# A minibinder interface with a twin-arginine translocation signal protein

The target is the twin-arginine translocation signal domain-containing protein from Oscillospiraceae.

Target sequence: MSYTFSRRAFLKYSAATAVAVAGASLLGGCEYQDPKNPVCKTLPGAIKSDLQVIAGLKSMKIESNSNTCRLEVDIESARANPIRLTTDCFSIAVKDSEGKSRYFSMNYGGVQILNAENLRIEQKKPITLHLAAANFPELQDGDTVLFQYIPIRDNSEYSMIWEITKEVYEEFIANQSTSKN

Starting binder sequence: MSDFIIIFRLYTVYRMLKRYVKEGRESDPIFKRLIKEGLKLIEKLRKSGAKLDKDAKDVIKFIEKLAQ

Predicted complex (target, then binder):
């Protein structure tokens, strides 16, 4: 499934995202035990922050032939001041079934923004980012991928995390094969 | 919040702190706020009794040294 994170898509994420996030609403797919640091467990899946920012992890694809994880992220801001995008805003990790780290993007040059550098997110002008993480492992049974977006530079008090199990990832990939648009 | 997510966020604070040190910006109020946030995450890991690998222990040592 393909969608654009526009004003209409922002409302879709807020009100009618249940189909786009595997039948879960933004609130139904997210844990808000710490409202500054919500966690979403669906793919695709969206998080709405206290900072008037909504981000949707639209797709994830692990390419074993190049050892690369590619991500598409929609971001829209209602904030008056533009948000600056840098690679420091993104990170990705893999943990195994025992909770041990198998991968941190920090150890491999971080997450790269493929379609923009020094881009700004202007109020009410959503953007789709294409991200890549190098040296990415193939997932093993019991693995979980964690993807983090920090909307305000150097303010790690507010973060968004997608916690995507291998099973959720594989279901997403299977659905892409049958619902290609 | 799982121990792994706390460690993941701690690594993010570590990366930001290292950038400030590399750029000579230790006097920036943001730097001091990042240290404080790192110490909060470290405390959470210690209260939970988290099992920490060498890399996480090194990150903790780095942050605690900056806090002195």

All structures and binding effects described here are computed predictions, not measurements.

## The start of helix 1 and a site on helix 2

Once the swap I5V is made, the binder is predicted to grip the target more loosely than the starting design, which remains the current lead. Binder I5, early in helix 1, rests against L146 on a target strand. Valine keeps that contact but is a carbon shorter, so it probably covers this hydrophobic surface less fully.

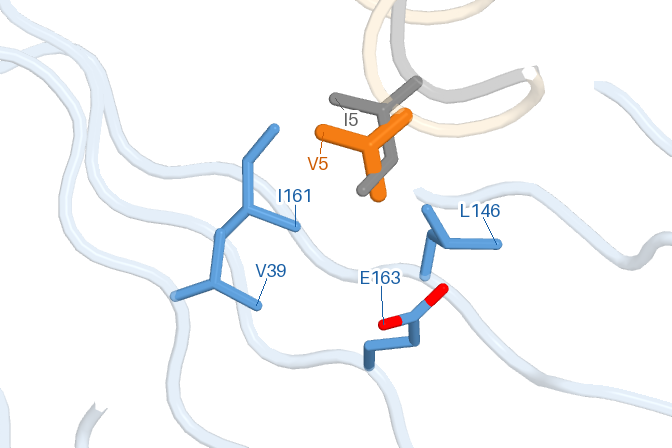
I5V, with the old side chain in gray, the new one in orange, and target V39, L146, I161 and E163 in blue. Each close-up shows one of several predicted models, with close polar atoms joined by dashes; the text follows the consensus of the predictions, so the two can differ.

The I5L candidate, set against the current lead, is a weaker binder in the model. Leucine still meets target L146 and also reaches target I161, so the contacts alone do not explain the decline. Taken with valine, it suggests that both the size and the branching of isoleucine matter here.

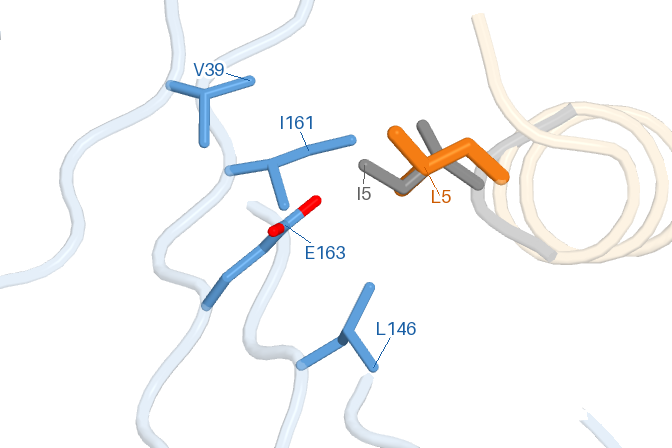
I5L beside target V39, L146, I161 and E163.

The E43D candidate is computed to bind about as strongly as the current lead. Neither acid at this helix 2 position makes lasting contact with the target, so shortening the side chain while keeping its charge plausibly goes unnoticed at the interface. The swap is not retained.

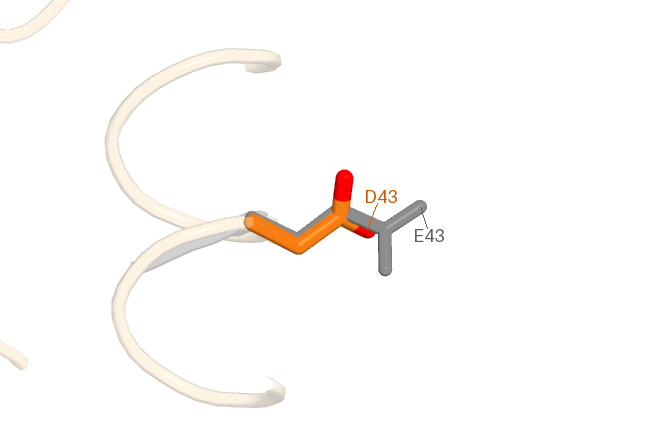
E43D, with no target residue near enough to be drawn.

## Along the target's strands and aspartates

Relative to the current lead, F8L together with L34R is predicted to disfavor complex formation. Binder F8, in helix 1, spreads across target strand residues S91, I92, A93, F104, L146 and Q148, whereas leucine reaches only F104 and Q148. In helix 2, binder L34 merely grazes target D154 and S156, and arginine adds a hydrogen bond to the D154 backbone. Losing the broad aromatic ring is the likelier cost, although the paired swaps cannot be separated.

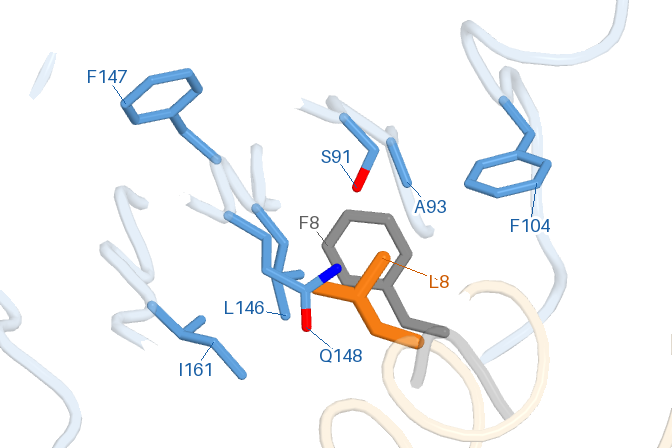
F8L among target S91, A93, F104, L146 and Q148.

With R19E, the binder is expected to hold the target far more loosely than the current lead does. Binder R19, in helix 1, forms salt bridges with target D88 and D154, despite lying near the positive target R153. The glutamate candidate cannot be placed reliably on the target, so its contacts are unknown. A reasonable inference is that reversing the charge turns attraction to these aspartates into repulsion.

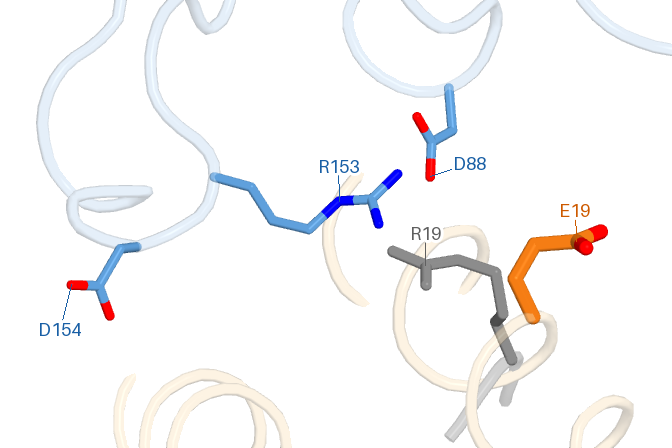
R19E with target D88, R153 and D154.

The R15G candidate is modelled as a worse binder of the target than the current lead. From helix 1, binder R15 hydrogen-bonds to the backbone of target D88 and lies against D88 and M106; glycine only brushes M106. Binder M16 also parts from target D154 and S156, and binder R19 loses its bridge to D154. New links from binder T12 to target S91 and from binder K40 to target E157 apparently fail to compensate, and glycine may also loosen the helix.

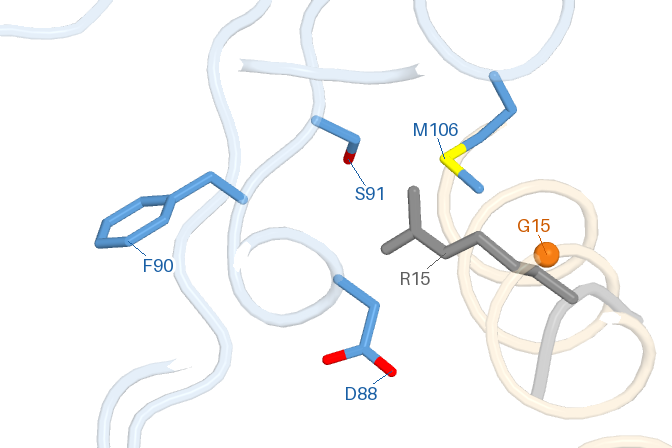
R15G near target D88, F90, S91 and M106.

Once R9I and M16N are made, both in helix 1, the predicted grip is far looser than that of the current lead. Isoleucine touches target N37 and I161 but cannot reproduce the arginine's hydrogen bond to N37. Asparagine trades methionine's contact with target D154 for hydrogen bonds to target S156 and the R153 backbone. Among other shifts, binder R19 loses its bridge to target D88, and binder F4 leaves target F104. Either swap could be responsible.

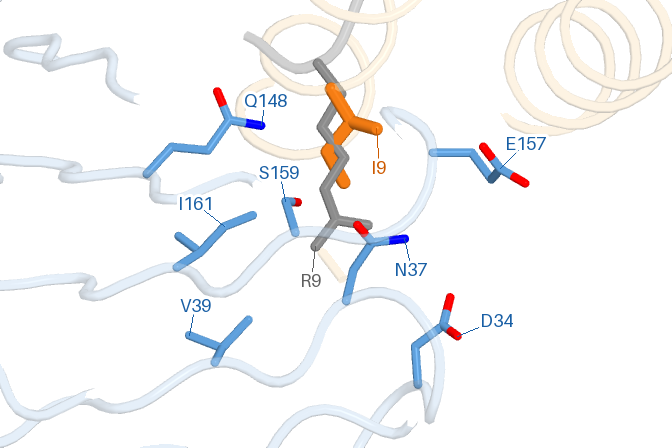
R9I near target N37, V39, Q148, E157 and I161.

The candidate carrying Y11R and R19Q, set against the current lead, is a weaker predicted binder. In helix 1, arginine preserves the tyrosine's contacts with target F104 and M106 and adds a hydrogen bond to target N107. Glutamine at binder position 19, however, finds no stable partner, and neighboring Y20 lets go of target D154. The missing salt bridges to target D88 and D154 offer an explanation consistent with R19E, though Y11R may contribute.

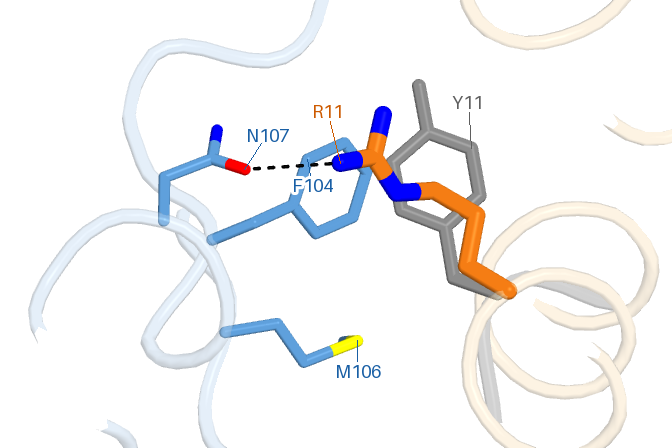
Y11R beside target F104, M106 and N107.

## Around target D154 and F104

The candidate combining Y20N and L34M is computed to bind far less strongly than the current lead. Binder Y20, in helix 1, both leans on and hydrogen-bonds to target D154, while the shorter asparagine only skims target R153. Methionine at binder position 34 stays as marginal as leucine. Binder M16 and R19 also lose their hold on target D154, despite new contacts elsewhere along the helix. The tyrosine may therefore help organize binding around this loop, but its effect is not isolated.

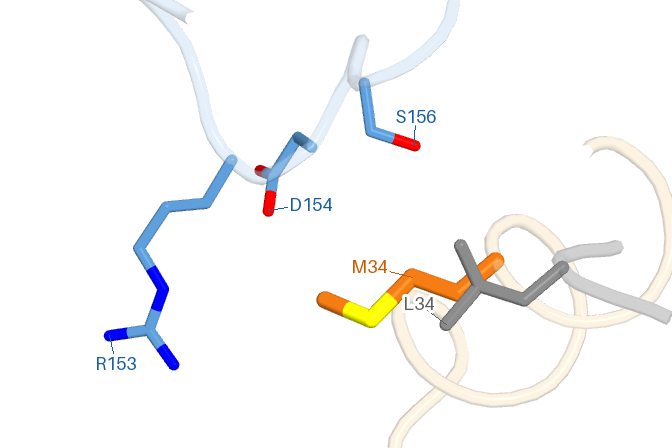
L34M near target R153, D154 and S156.

Relative to the current lead, I30T seems in the model to leave complex formation essentially unaffected, and it is not adopted. Isoleucine and threonine alike make only glancing contact with target D154 from helix 2. Binder M16 slips off target S156, and binder E37 comes near the like-charged target E157, apparently at little net cost.

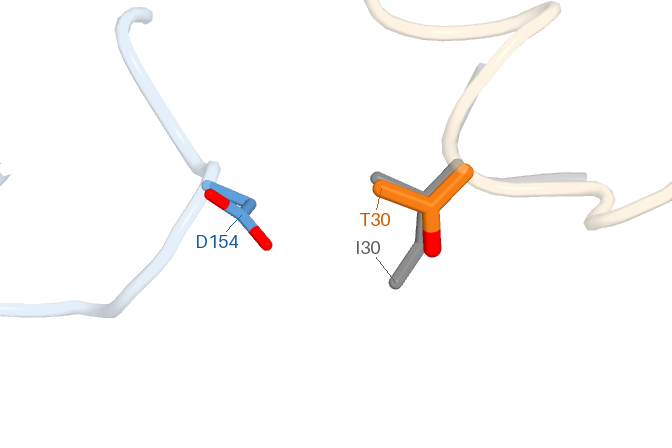
I30T with target D154.

With Y11W, the binder is expected to bind much like the current lead, so tyrosine stays. Tryptophan lies against the same target residues, F104 and M106, while binder M16 loses touch with target S156. The larger ring finds no new partner, suggesting that this site tolerates extra aromatic bulk without rewarding it.

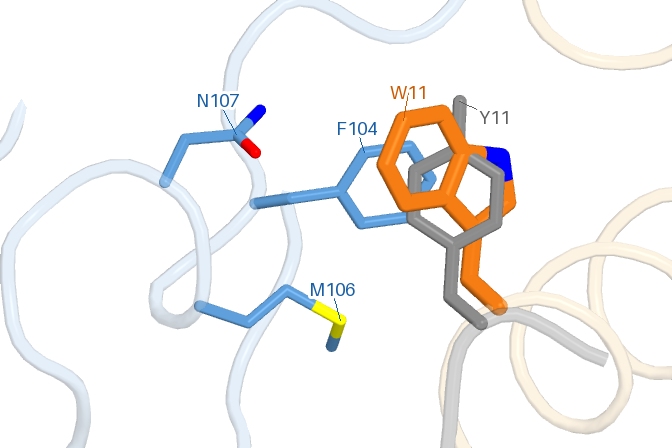
Y11W beside target F104, M106 and N107.

The candidate with M16I and S48A is modelled as a better binder than the current lead and takes its place. Isoleucine keeps methionine's contact with target D154 but not S156, and binder R19 now also rests against target D88. Binder position 48, in helix 2, has no persistent target contact as either serine or alanine. A less flexible side chain at 16 might settle its neighbors, and alanine might stabilize the helix, but neither swap can be credited alone. Both are carried forward.

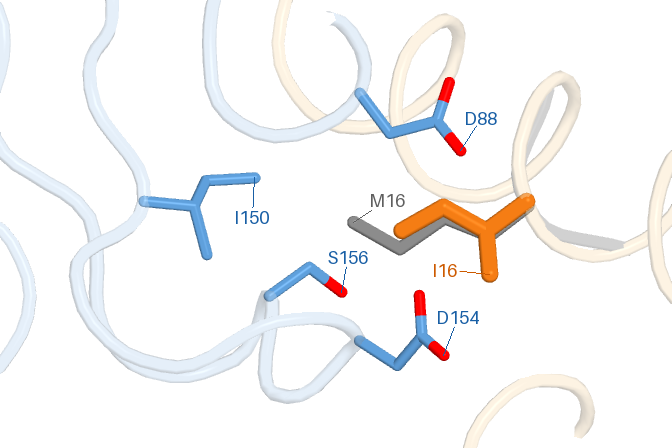
M16I among target D88, I150, D154 and S156.

## Side chains facing the target's loops and strands

Once E37V is made, the binder is predicted to grip far more loosely than the current lead. Binder E37 reaches from helix 2 to a target loop, hydrogen-bonding to S156 and the backbone of E157. Valine still touches E157, but its side chain can form neither bond. Binder R19 also loses its bridge to target D154, and binder R15 leaves target M106. The glutamate's polar contacts thus seem to help position the wider interface.

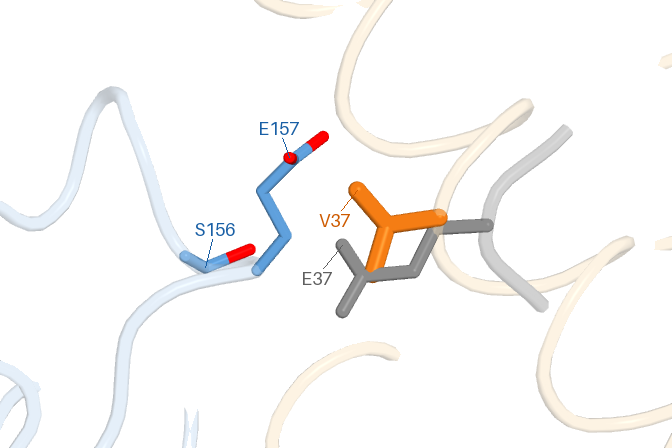
E37V beside target S156 and E157.

The F8E candidate, set against the current lead, is a far weaker binder by prediction. No dependable bound arrangement emerges, so the glutamate's contacts cannot be described. The phenylalanine covers a largely hydrophobic target patch that includes A93, F104 and L146, where burying a charge should be costly. Together with the earlier leucine candidate, this points to a need for a large nonpolar side chain.

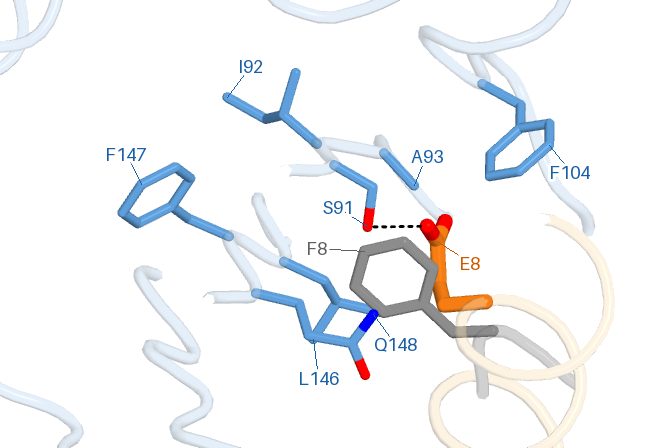
F8E with target S91, I92, A93, F104, L146 and Q148.

The Y11H candidate is computed to bind more strongly than the current lead and replaces it. Histidine retains the contacts with target F104 and M106, while binder F8 gains target M106 and binder I5 gains target V39. In exchange, binder T12, Y14 and R15 lose close packing with target I150, M106 and D88, respectively. Since tryptophan changes little, the smaller ring may allow helix 1 to settle in a way that neither larger ring permits, although these mixed shifts leave the cause uncertain.

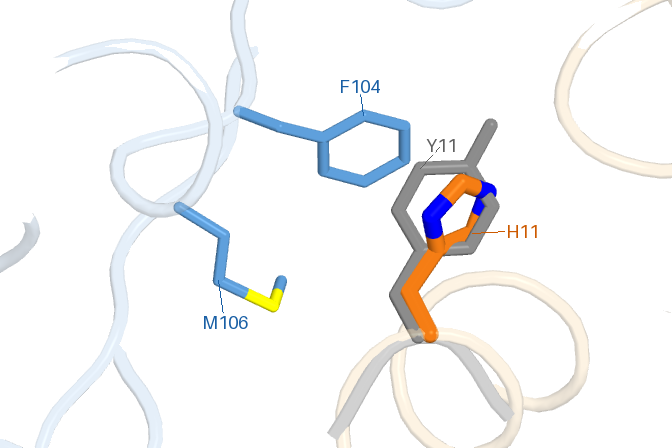
Y11H beside target F104 and M106.

Relative to the current lead, R9V is predicted to strongly disfavor complex formation. Binder R9 hydrogen-bonds to target N37 and lies along N37 and I161; valine keeps only a simple contact with N37. Farther along the helix, binder I16 and R19 lose their links to target D154, and binder F8 also leaves target M106. The earlier R9I candidate likewise lacks the N37 bond, suggesting that arginine's reach and polar tip both matter.

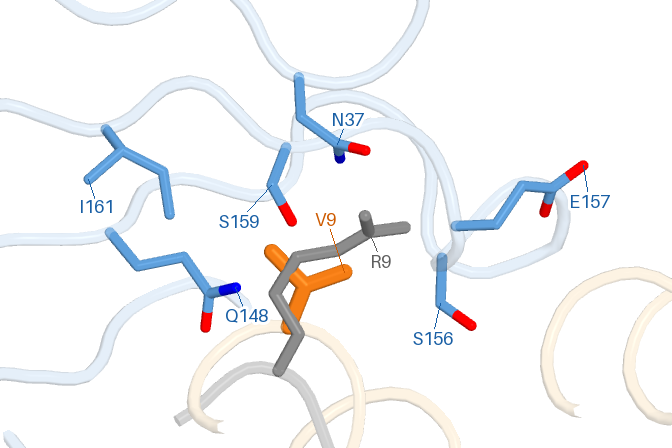
R9V near target N37, Q148, E157, S159 and I161.

## The interface as a whole

The best design overall carries Y11H, M16I and S48A. It is predicted to bind far better than the starting design, and its interface is modelled with confidence.

Final binder sequence: MSDFIIIFRLHTVYRILKRYVKEGRESDPIFKRLIKEGLKLIEKLRKAGAKLDKDAKDVIKFIEKLAQ

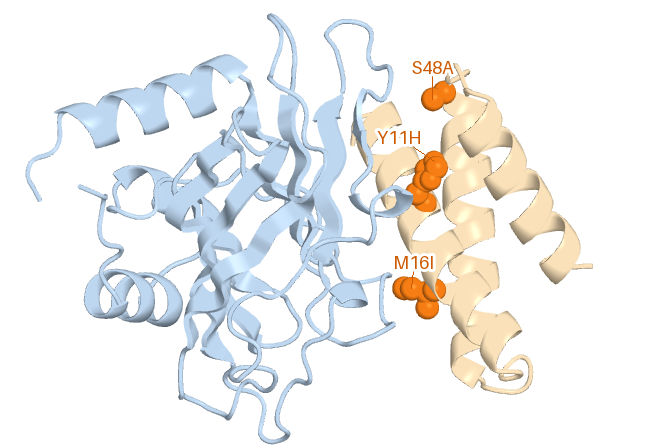
The whole final complex, with the target in pale blue, the binder in pale orange, and side chains that differ from the start as orange spheres.

The predictions favor a binder whose first helix lays hydrophobic side chains across the target's strands. Binder F4, I5 and F8 cover the surface around target A93, F104 and L146, with isoleucine preferred at 5 and a broad nonpolar ring at 8. Beside them, a compact histidine at binder position 11 fares better than tyrosine or tryptophan.

Around this patch, the predictions favor long polar side chains: binder R9 for target N37, binder R15 for target D88 and M106, and binder R19 between target D88 and D154. Binder Y20 and E37 hydrogen-bond to the target loop from D154 to E157, and the shorter binder T12 bonds to target Q148. Isoleucine at binder position 16 and alanine at 48 are favored as a pair, while positions 30 and 43 tolerate the swaps tried.

The changes to avoid, on these predictions, are an acid at binder position 8 or 19, glycine at 15, and short hydrophobic side chains in place of the hydrogen-bonding residues at 9 and 37.